The target is a response regulator from Sphingomonadales. Its binding site spans a stretch of beta sheet and the neighbouring helices and loops, and the binder is a three-helix minibinder of 70 residues.

Target sequence: MGRIIYAEDDEIVAQVVIDALMKAGHAVGWLPDGEEALRAMQFRAPDLAILDQMMPSMNGGLVMREMRVTPSLVSVPILMLTAIDAQESEKIAFFEGADDYMTKPFDADELVFRAEELMMQKMRRAHPQTLNR

Starting binder sequence: MLERLREAAEAFAESVLEDAPDEELEEGLDFFEELHRRAVERGYPRSVVIYLAALAARAEVLIERRRRRR

A model of the two together, with the target as the first chain:
């Protein structure tokens, strides 16, 4: 269904999310930090990036910034995972280029739903009104 | 479960490499092996190390199967 890069350093959370994404029919690449996640996306662009905002070497915000200046990755939808209040995080994330976010703790099934929605929304938004540069 | 992680790694490696020419398979293997090696060096949790090792192992299998089926 979709190729997803998932950057998460918490192995317990990651195993739950990976299992849910696999059951939904997605191929998920799990990487434990932002630097490795970015390298993987540069090697082969995914259909979606799910990024934990807080990671040791390169946080999700920095990964997102790099994606937005990389031509092959500039249009890849980004779901940010954050510990900050949803409404304020949503405003900050959109300013920094995220397409959606979820606060921790989250339900893995809801994450799958949001991930699929983002991949579908990218197609719909690009179709009717996107200004291609 | 570690078996779920191996399944996920296999599916991902296949999704990345399924349409790749032989050159890109080797590049993919080298890349996945580097990810695994760096994870070991950095002392990441065992499940991360196992996942990345499974990624590289699957890429190696795909390369060998392509060469041998010829």
């Amino acid at each position: 269904m979709g190729r997803i890069i998932y950057a998460e350093d918490d192995e317990i959370v990651a195993q739950v999310v990976i299992d849910a994404l696999m059951k939904a029919g997605h191929a998920v690449g799990w990487l434990p930090d932002g630097e490795e996640a970015l390298r993987a996306m540069q090697f082969r662009a995914p259909d979606l990036a799910i990024l934990d905002q807080m990671m040791p070497s390169m946080n999700g915000g920095l990964v997102m910034r790099e994606m937005r200046v990389t031509p092959s990755l500039v249009s890849v939808p980004i779901l940010m995972l954050t510990a900050i209040d949803a409404q304020e995080s949503e405003k900050i994330a959109f300013f920094e280029g995220a397409d959606d976010y979820m606060t921790k703790p989250f339900d893995a099934d809801e994450l799958v739903f949001r991930a699929e929605e983002l991949m579908m929304q990218k197609m719909r938004r690009a179709h009717p009104q996107t200004l291609n540069r | 479960m570690l078996e779920r992680l191996r399944e996920a790694a296999e599916a991902f490696a296949e999704s990345v490499l399924e349409d790749a020419p032989d050159e890109e398979l080797e590049e993919g293997l080298d890349f996945f092996e580097e990810l695994h090696r760096r994870a070991v060096e950095r002392g990441y949790p065992r499940s991360v190390v196992i996942y990345l090792a499974a990624l590289a192992a699957r890429a190696e299998v795909l390369i060998e199967r392509r060469r041998r089926r010829r």

Every structure and outcome here is a computed prediction, and none has been tested experimentally. Each design mutates the best design so far and is compared with it.

Binder Val16 lies against target Phe43 and Arg44, with a backbone hydrogen bond to the latter, while binder Arg46 grazes target Glu11. Is binding diminished by mutating valine 16 to proline and arginine 46 to histidine?

Result: Yes, predicted binding is greatly diminished, and both mutations are dropped. No reliable binding position emerges. Proline may distort the first helix, though the histidine could also contribute.

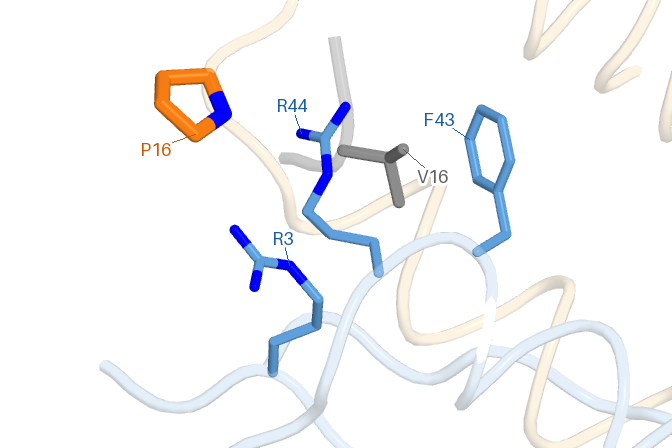
Valine 16 to proline, overlaid on the earlier pose, with the old side chain gray, the new one orange and target Arg3, Phe43 and Arg44 blue. Each close-up shows one of several predicted models, with close polar atoms joined by dashes; only those that persist from model to model count as bonds in the text.

Binder Ala8 touches target Met22, and binder Phe12 covers a strand patch of target Arg3, Ile5, Ala27, Val28 and Gly29. Are alanine 8 to glutamate and phenylalanine 12 to leucine tolerated without loss of affinity?

Result: No, much predicted affinity is lost, and the starting design stays. The binder cannot be placed with confidence. Leucine may cover too little of the patch, and glutamate may sit poorly beside a nonpolar methionine.

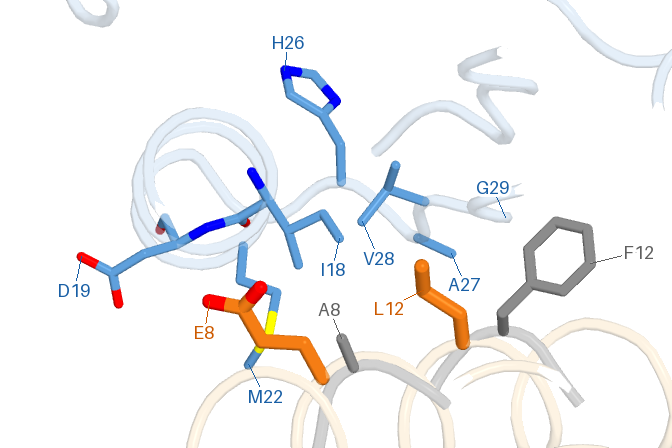
Phenylalanine 12 to leucine and alanine 8 to glutamate, overlaid on the earlier pose near target Met22, Ala27 and Val28.

Binder Gly28, in the second helix, only brushes target Phe43. Would you expect glycine 28 to serine, with phenylalanine 12 to glutamine on the strand patch, to help the binder engage?

Result: No, the pair should greatly hinder engagement and is discarded. The modelled complex is uncertain. Polar glutamine is plausibly a poor substitute for the ring, but serine's share is unknown.

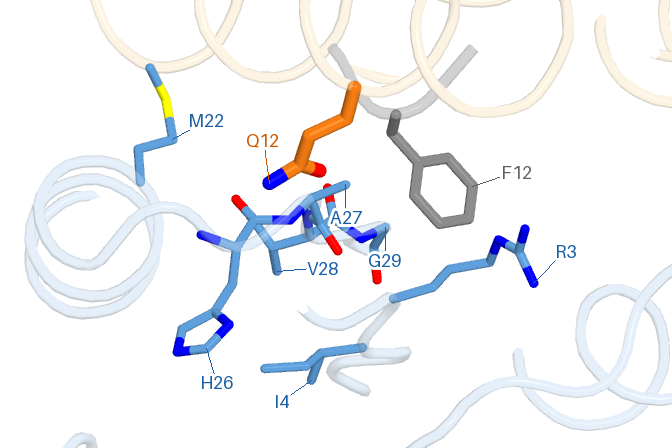
Phenylalanine 12 to glutamine, overlaid on the earlier pose near target Arg3, Ala27, Val28 and Gly29.

Binder Glu7 rests on target Met22, and binder Leu35 on target Leu31 and Glu36. After mutating glutamate 7 to isoleucine and leucine 35 to tyrosine, how well does the design bind?

Result: It is predicted to bind less well, so neither is kept. Both new residues retain the old partners, and binder Glu27 gains contact with target Phe43. These contacts do not explain the decline.

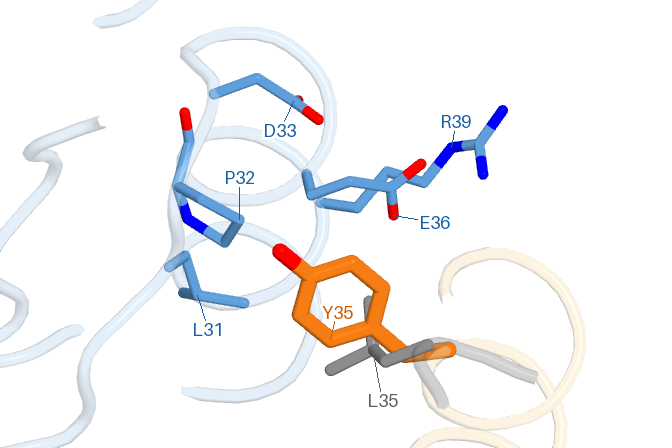
Leucine 35 to tyrosine, with target Leu31, Glu36 and Arg39.

Binder Tyr44, in the loop before the third helix, leans on target Pro32 and hydrogen bonds to target Asp33. Does tyrosine 44 to glutamine cost anything in binding?

Result: No, it gains predicted binding and gives the best design so far. Gln44 keeps the proline contact without the hydrogen bond. A smaller, flexible polar residue may suit this loop, although the contacts alone do not show why.

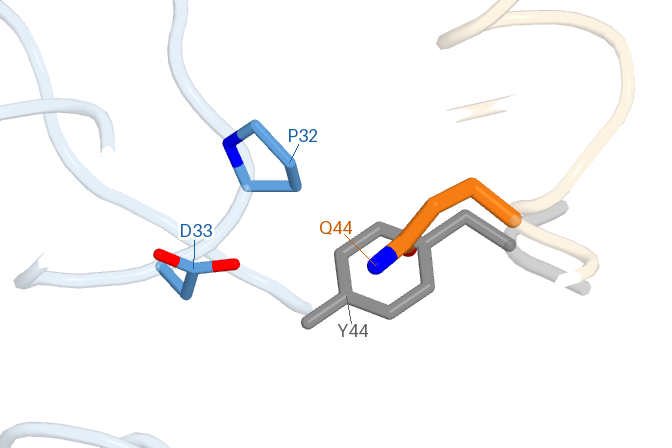
Tyrosine 44 to glutamine, with target Pro32 and Asp33.

Binder Arg42, in the second helix, now forms salt bridges with target Asp33, Glu35 and Glu36. In which direction does arginine 42 to lysine push binding?

Result: Predicted binding stays about level, and arginine is retained. Lysine makes the same salt bridges while some contacts elsewhere shift, suggesting that either positive side chain suits this acidic cluster.

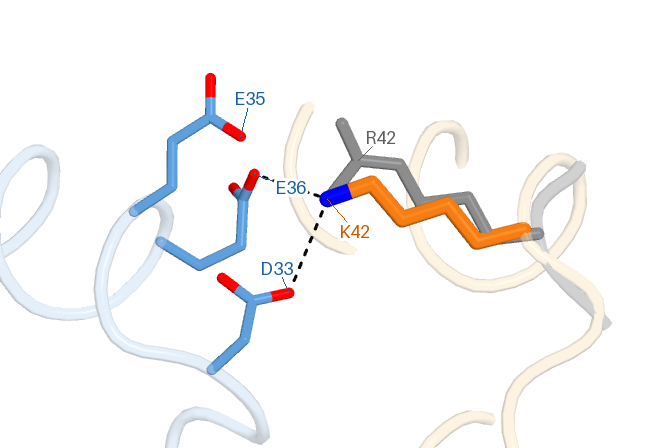
Arginine 42 to lysine, with target Asp33, Glu35 and Glu36.

In the third helix, binder Tyr51 lies on target Gly29 and Trp30 and hydrogen bonds to the backbone of target Val28 and Trp30. Binder Leu52 scarcely reaches target Trp30 and Leu31. Is binding diminished by tyrosine 51 to phenylalanine with leucine 52 to methionine?

Result: No, predicted binding is enhanced, and both carry forward. Phe51 keeps the ring contacts without the hydrogen bonds, and Met52 settles against target Leu31. The hydroxyl seems dispensable and flexible methionine may fit better, but neither mutation can be credited alone.

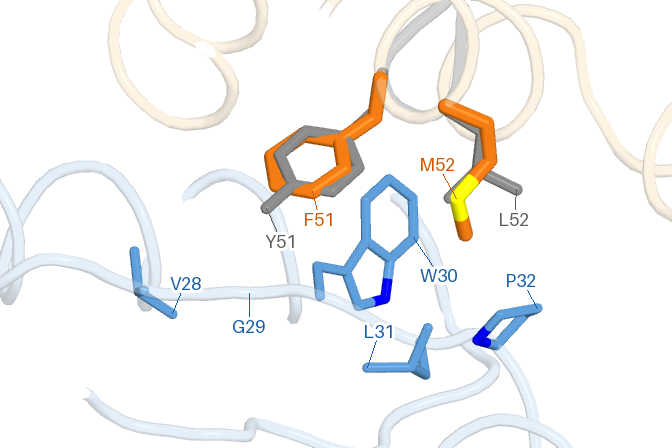
Tyrosine 51 to phenylalanine and leucine 52 to methionine, with target Gly29, Trp30 and Leu31.

Binder Ser47, in the third helix, hydrogen bonds to target Glu11 and touches target Trp30. Is serine 47 to threonine tolerated without loss of affinity?

Result: Yes, computed affinity is about unchanged, and serine stays. Threonine preserves both contacts, probably because it also offers a hydroxyl on a small side chain.

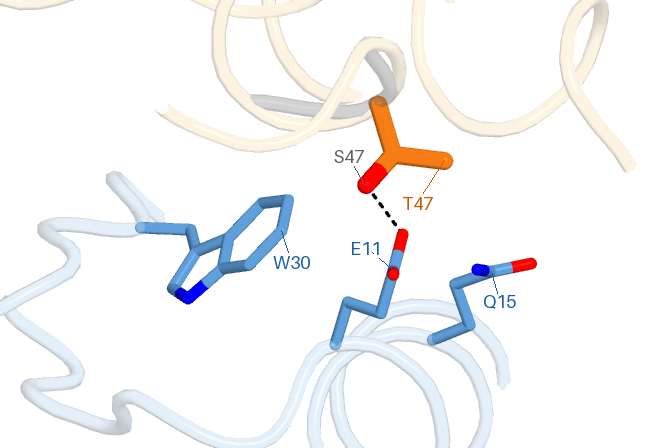
Serine 47 to threonine, with target Glu11, Gln15 and Trp30.

Binder Phe12 sits on the target's strand patch, and binder Arg42 pairs with its acidic cluster. Would you expect phenylalanine 12 to leucine and arginine 42 to glutamine to help engagement?

Result: No, they should hinder it severely, and both are dropped. No dependable pose is found. Losing the ring, the positive charge or both could be responsible.

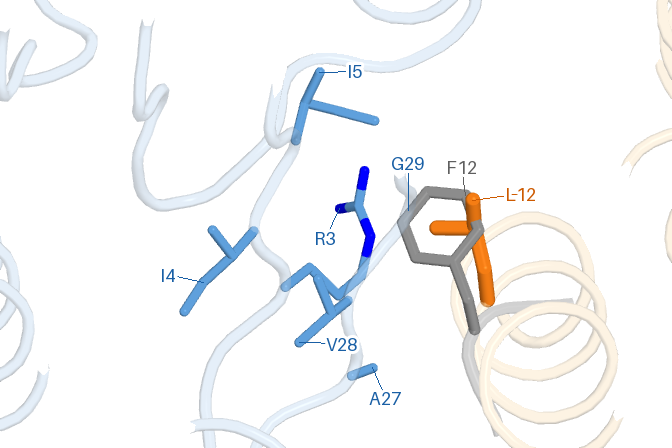
Phenylalanine 12 to leucine, with target Arg3, Ile5, Ala27, Val28 and Gly29.

Binder Glu27, in the second helix, makes glancing contact with target Phe43. After mutating glutamate 27 to aspartate, how well does the design bind?

Result: It is predicted to bind about as well, and glutamate remains. Asp27 rests against target Phe43 and binder Arg4 against target Lys23, but these contacts apparently add little.

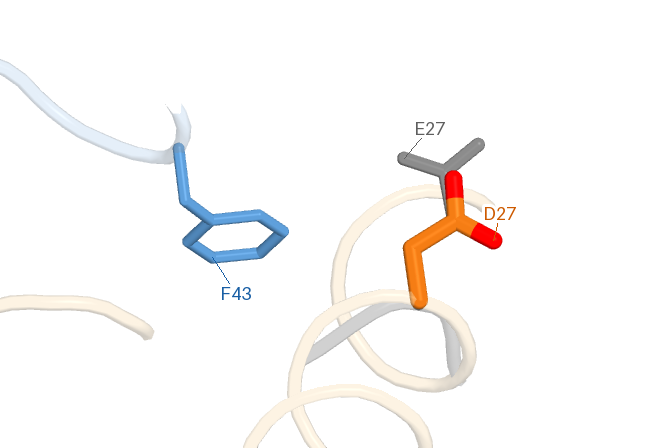
Glutamate 27 to aspartate, with target Phe43.

Binder Gln44 touches target Pro32, while binder Ser47 meets target Glu11 and Trp30. Do glutamine 44 to leucine and serine 47 to tyrosine cost anything in binding?

Result: Yes, predicted binding falls, and neither is kept. Both positions retain their partners, but the hydrogen bond to Glu11 now involves backbone, and binder Leu5 loses target Gln15. Bulky tyrosine may nudge the binder aside, or leucine may suit the loop less well.

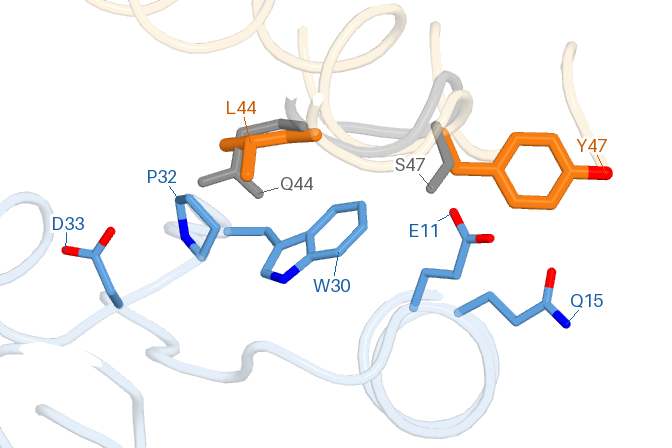
Serine 47 to tyrosine and glutamine 44 to leucine, with target Glu11, Trp30 and Pro32.

Binder Ala8 now lightly touches target Ile18, Met22 and Val28, and binder Phe51 covers target Gly29 and Trp30. In which direction do alanine 8 to aspartate and phenylalanine 51 to asparagine push binding?

Result: Downward in the prediction, so both are discarded. Asp8 presses closer and hydrogen bonds to the backbone of target Val28, as Asn51 does to that of target Trp30. However, the Gly29 contact disappears, and binder Arg4 and Leu5 lose contacts with the target helix. The new bonds may not repay placing a charge among nonpolar residues and removing a ring.

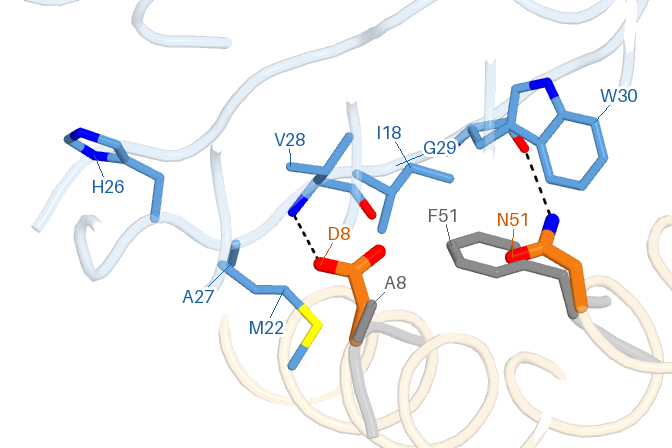
Alanine 8 to aspartate and phenylalanine 51 to asparagine, with target Ile18, Met22, Val28 and Trp30.

Binder Ala11 just reaches target Ala27, as binder Gly28 does target Phe43. Is binding diminished by alanine 11 to valine with glycine 28 to valine?

Result: No, modelled binding is enhanced, and both join the best design so far. Each valine sits against its target neighbour, plausibly filling spare room. Target Arg3 gains a hydrogen bond from binder Ser15 and a salt bridge from binder Asp19, although binder Arg4 loses target Met22 and binder Val16 loses target Arg44. The two mutations' contributions cannot be separated.

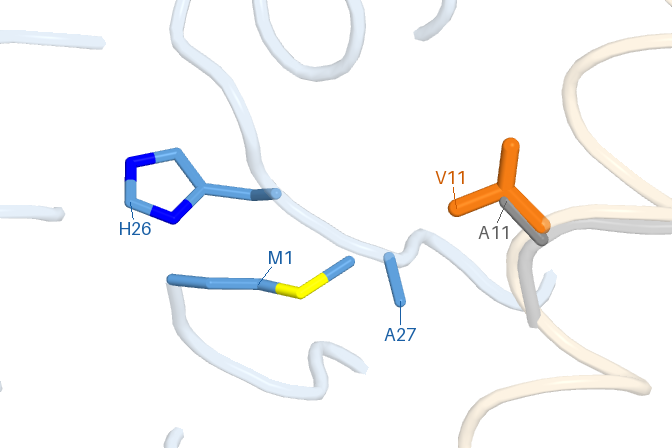
Alanine 11 to valine, with target Met1, His26 and Ala27.

Binder Phe12 still covers the strand patch, and binder Met52 touches target Leu31. Are phenylalanine 12 to histidine and methionine 52 to valine tolerated without loss of affinity?

Result: No, predicted affinity drops sharply, and neither is retained. The binder's placement becomes uncertain. Histidine's ring may be too small or polar, and valine may fall short of Leu31.

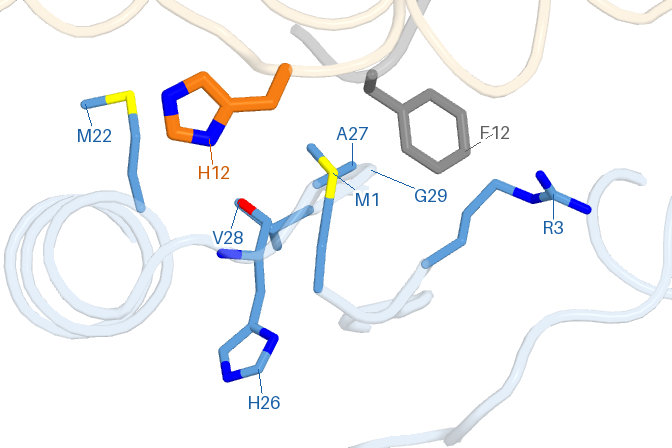
Phenylalanine 12 to histidine, overlaid on the earlier pose near target Arg3, Ala27, Val28 and Gly29.

Binder Glu27 now lies against target Phe43. Would you expect glutamate 27 to leucine, with phenylalanine 12 to glutamate on the strand patch, to help engagement?

Result: No, engagement should suffer greatly, and both are dropped. No convincing complex is modelled. A carboxylate probably suits the largely nonpolar patch poorly despite nearby target Arg3, though leucine's effect is not isolated.

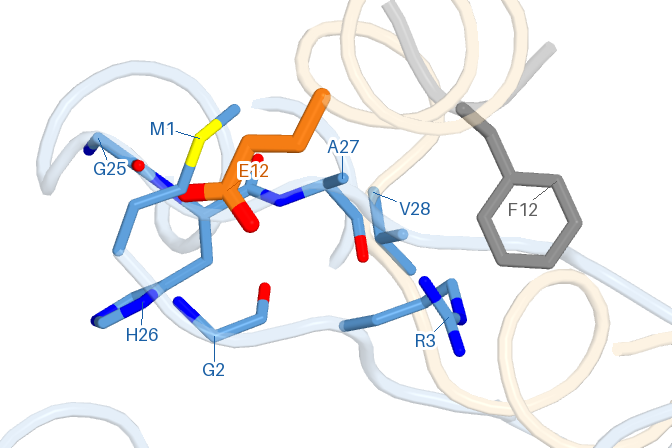
Phenylalanine 12 to glutamate, overlaid on the earlier pose near target Arg3, Ala27 and Val28.

Binder Met1 has no consistent target partner, and binder Ala20, in the loop after the first helix, grazes target Arg44. After mutating methionine 1 to serine and alanine 20 to serine, how well does the design bind?

Result: It is predicted to bind better, and both carry forward. Ser1 makes a backbone hydrogen bond with target Gln15, and Ser20 hydrogen bonds to target Arg44. Either or both may help secure the ends of the first helix.

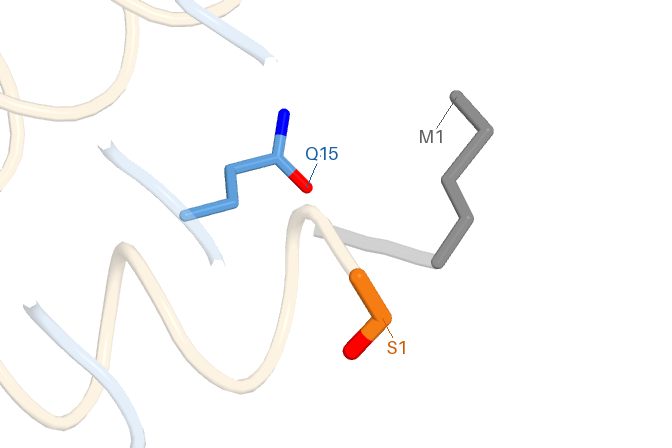
Methionine 1 to serine, with target Gln15.

Binder Leu5 nestles against target Gln15, Ile18 and Trp30, and binder Phe31 against target Arg39, Ala40 and Phe43. Do leucine 5 to isoleucine and phenylalanine 31 to proline cost anything in binding?

Result: Yes, the predicted loss is large, and neither is kept. The binder shifts, neither new residue holds a lasting target contact, and binder Glu24 and Glu27 lose target Arg44 and Phe43, respectively. Proline removes a ring and probably disturbs the second helix, while isoleucine may also fit poorly.

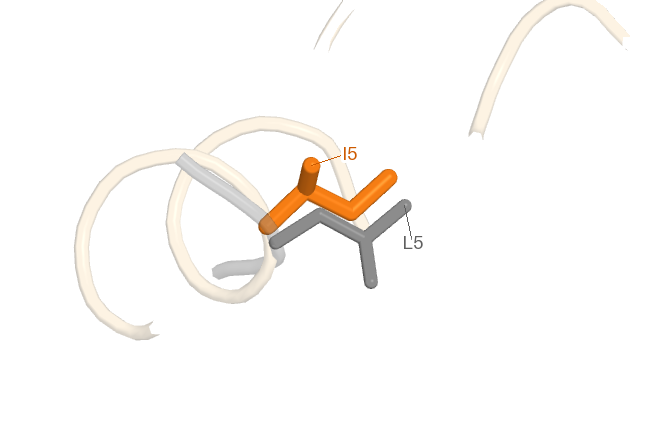
Leucine 5 to isoleucine, with the earlier binder overlaid on this design's pose and no target residue drawn.

The best design overall combines methionine 1 to serine, alanine 11 to valine, alanine 20 to serine, glycine 28 to valine, tyrosine 44 to glutamine, tyrosine 51 to phenylalanine and leucine 52 to methionine. It is predicted to bind far better than the start, with a confidently modelled interface.

Final binder sequence: SLERLREAAEVFAESVLEDSPDEELEEVLDFFEELHRRAVERGQPRSVVIFMAALAARAEVLIERRRRRR

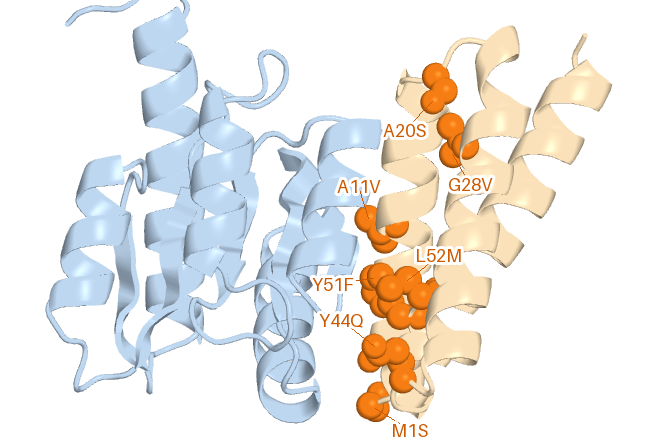
The whole final complex, with the target pale blue, the binder pale orange and side chains that differ from the start as orange spheres.

The predictions favor a nonpolar core, with binder Phe12 on the strand patch, Phe51 on target Gly29 and Trp30, and Met52 on target Leu31, flanked by binder Leu5 and Phe31. Valines at binder positions 11 and 28, favored as a pair, extend this surface to target Ala27 and Phe43.

Around that core, they favor polar binder residues: arginine or lysine at 42 facing the acidic cluster, glutamine at 44, serine or threonine at 47 for target Glu11, and serines together at 1 and 20.

They argue against replacing binder Phe12, putting proline in the interface helices, adding an acidic residue at binder position 8, or placing tyrosine at 35 or 47, although each warning rests on paired mutations. Along the target's strand, close nonpolar fit appears to matter more than extra hydrogen bonds to its backbone.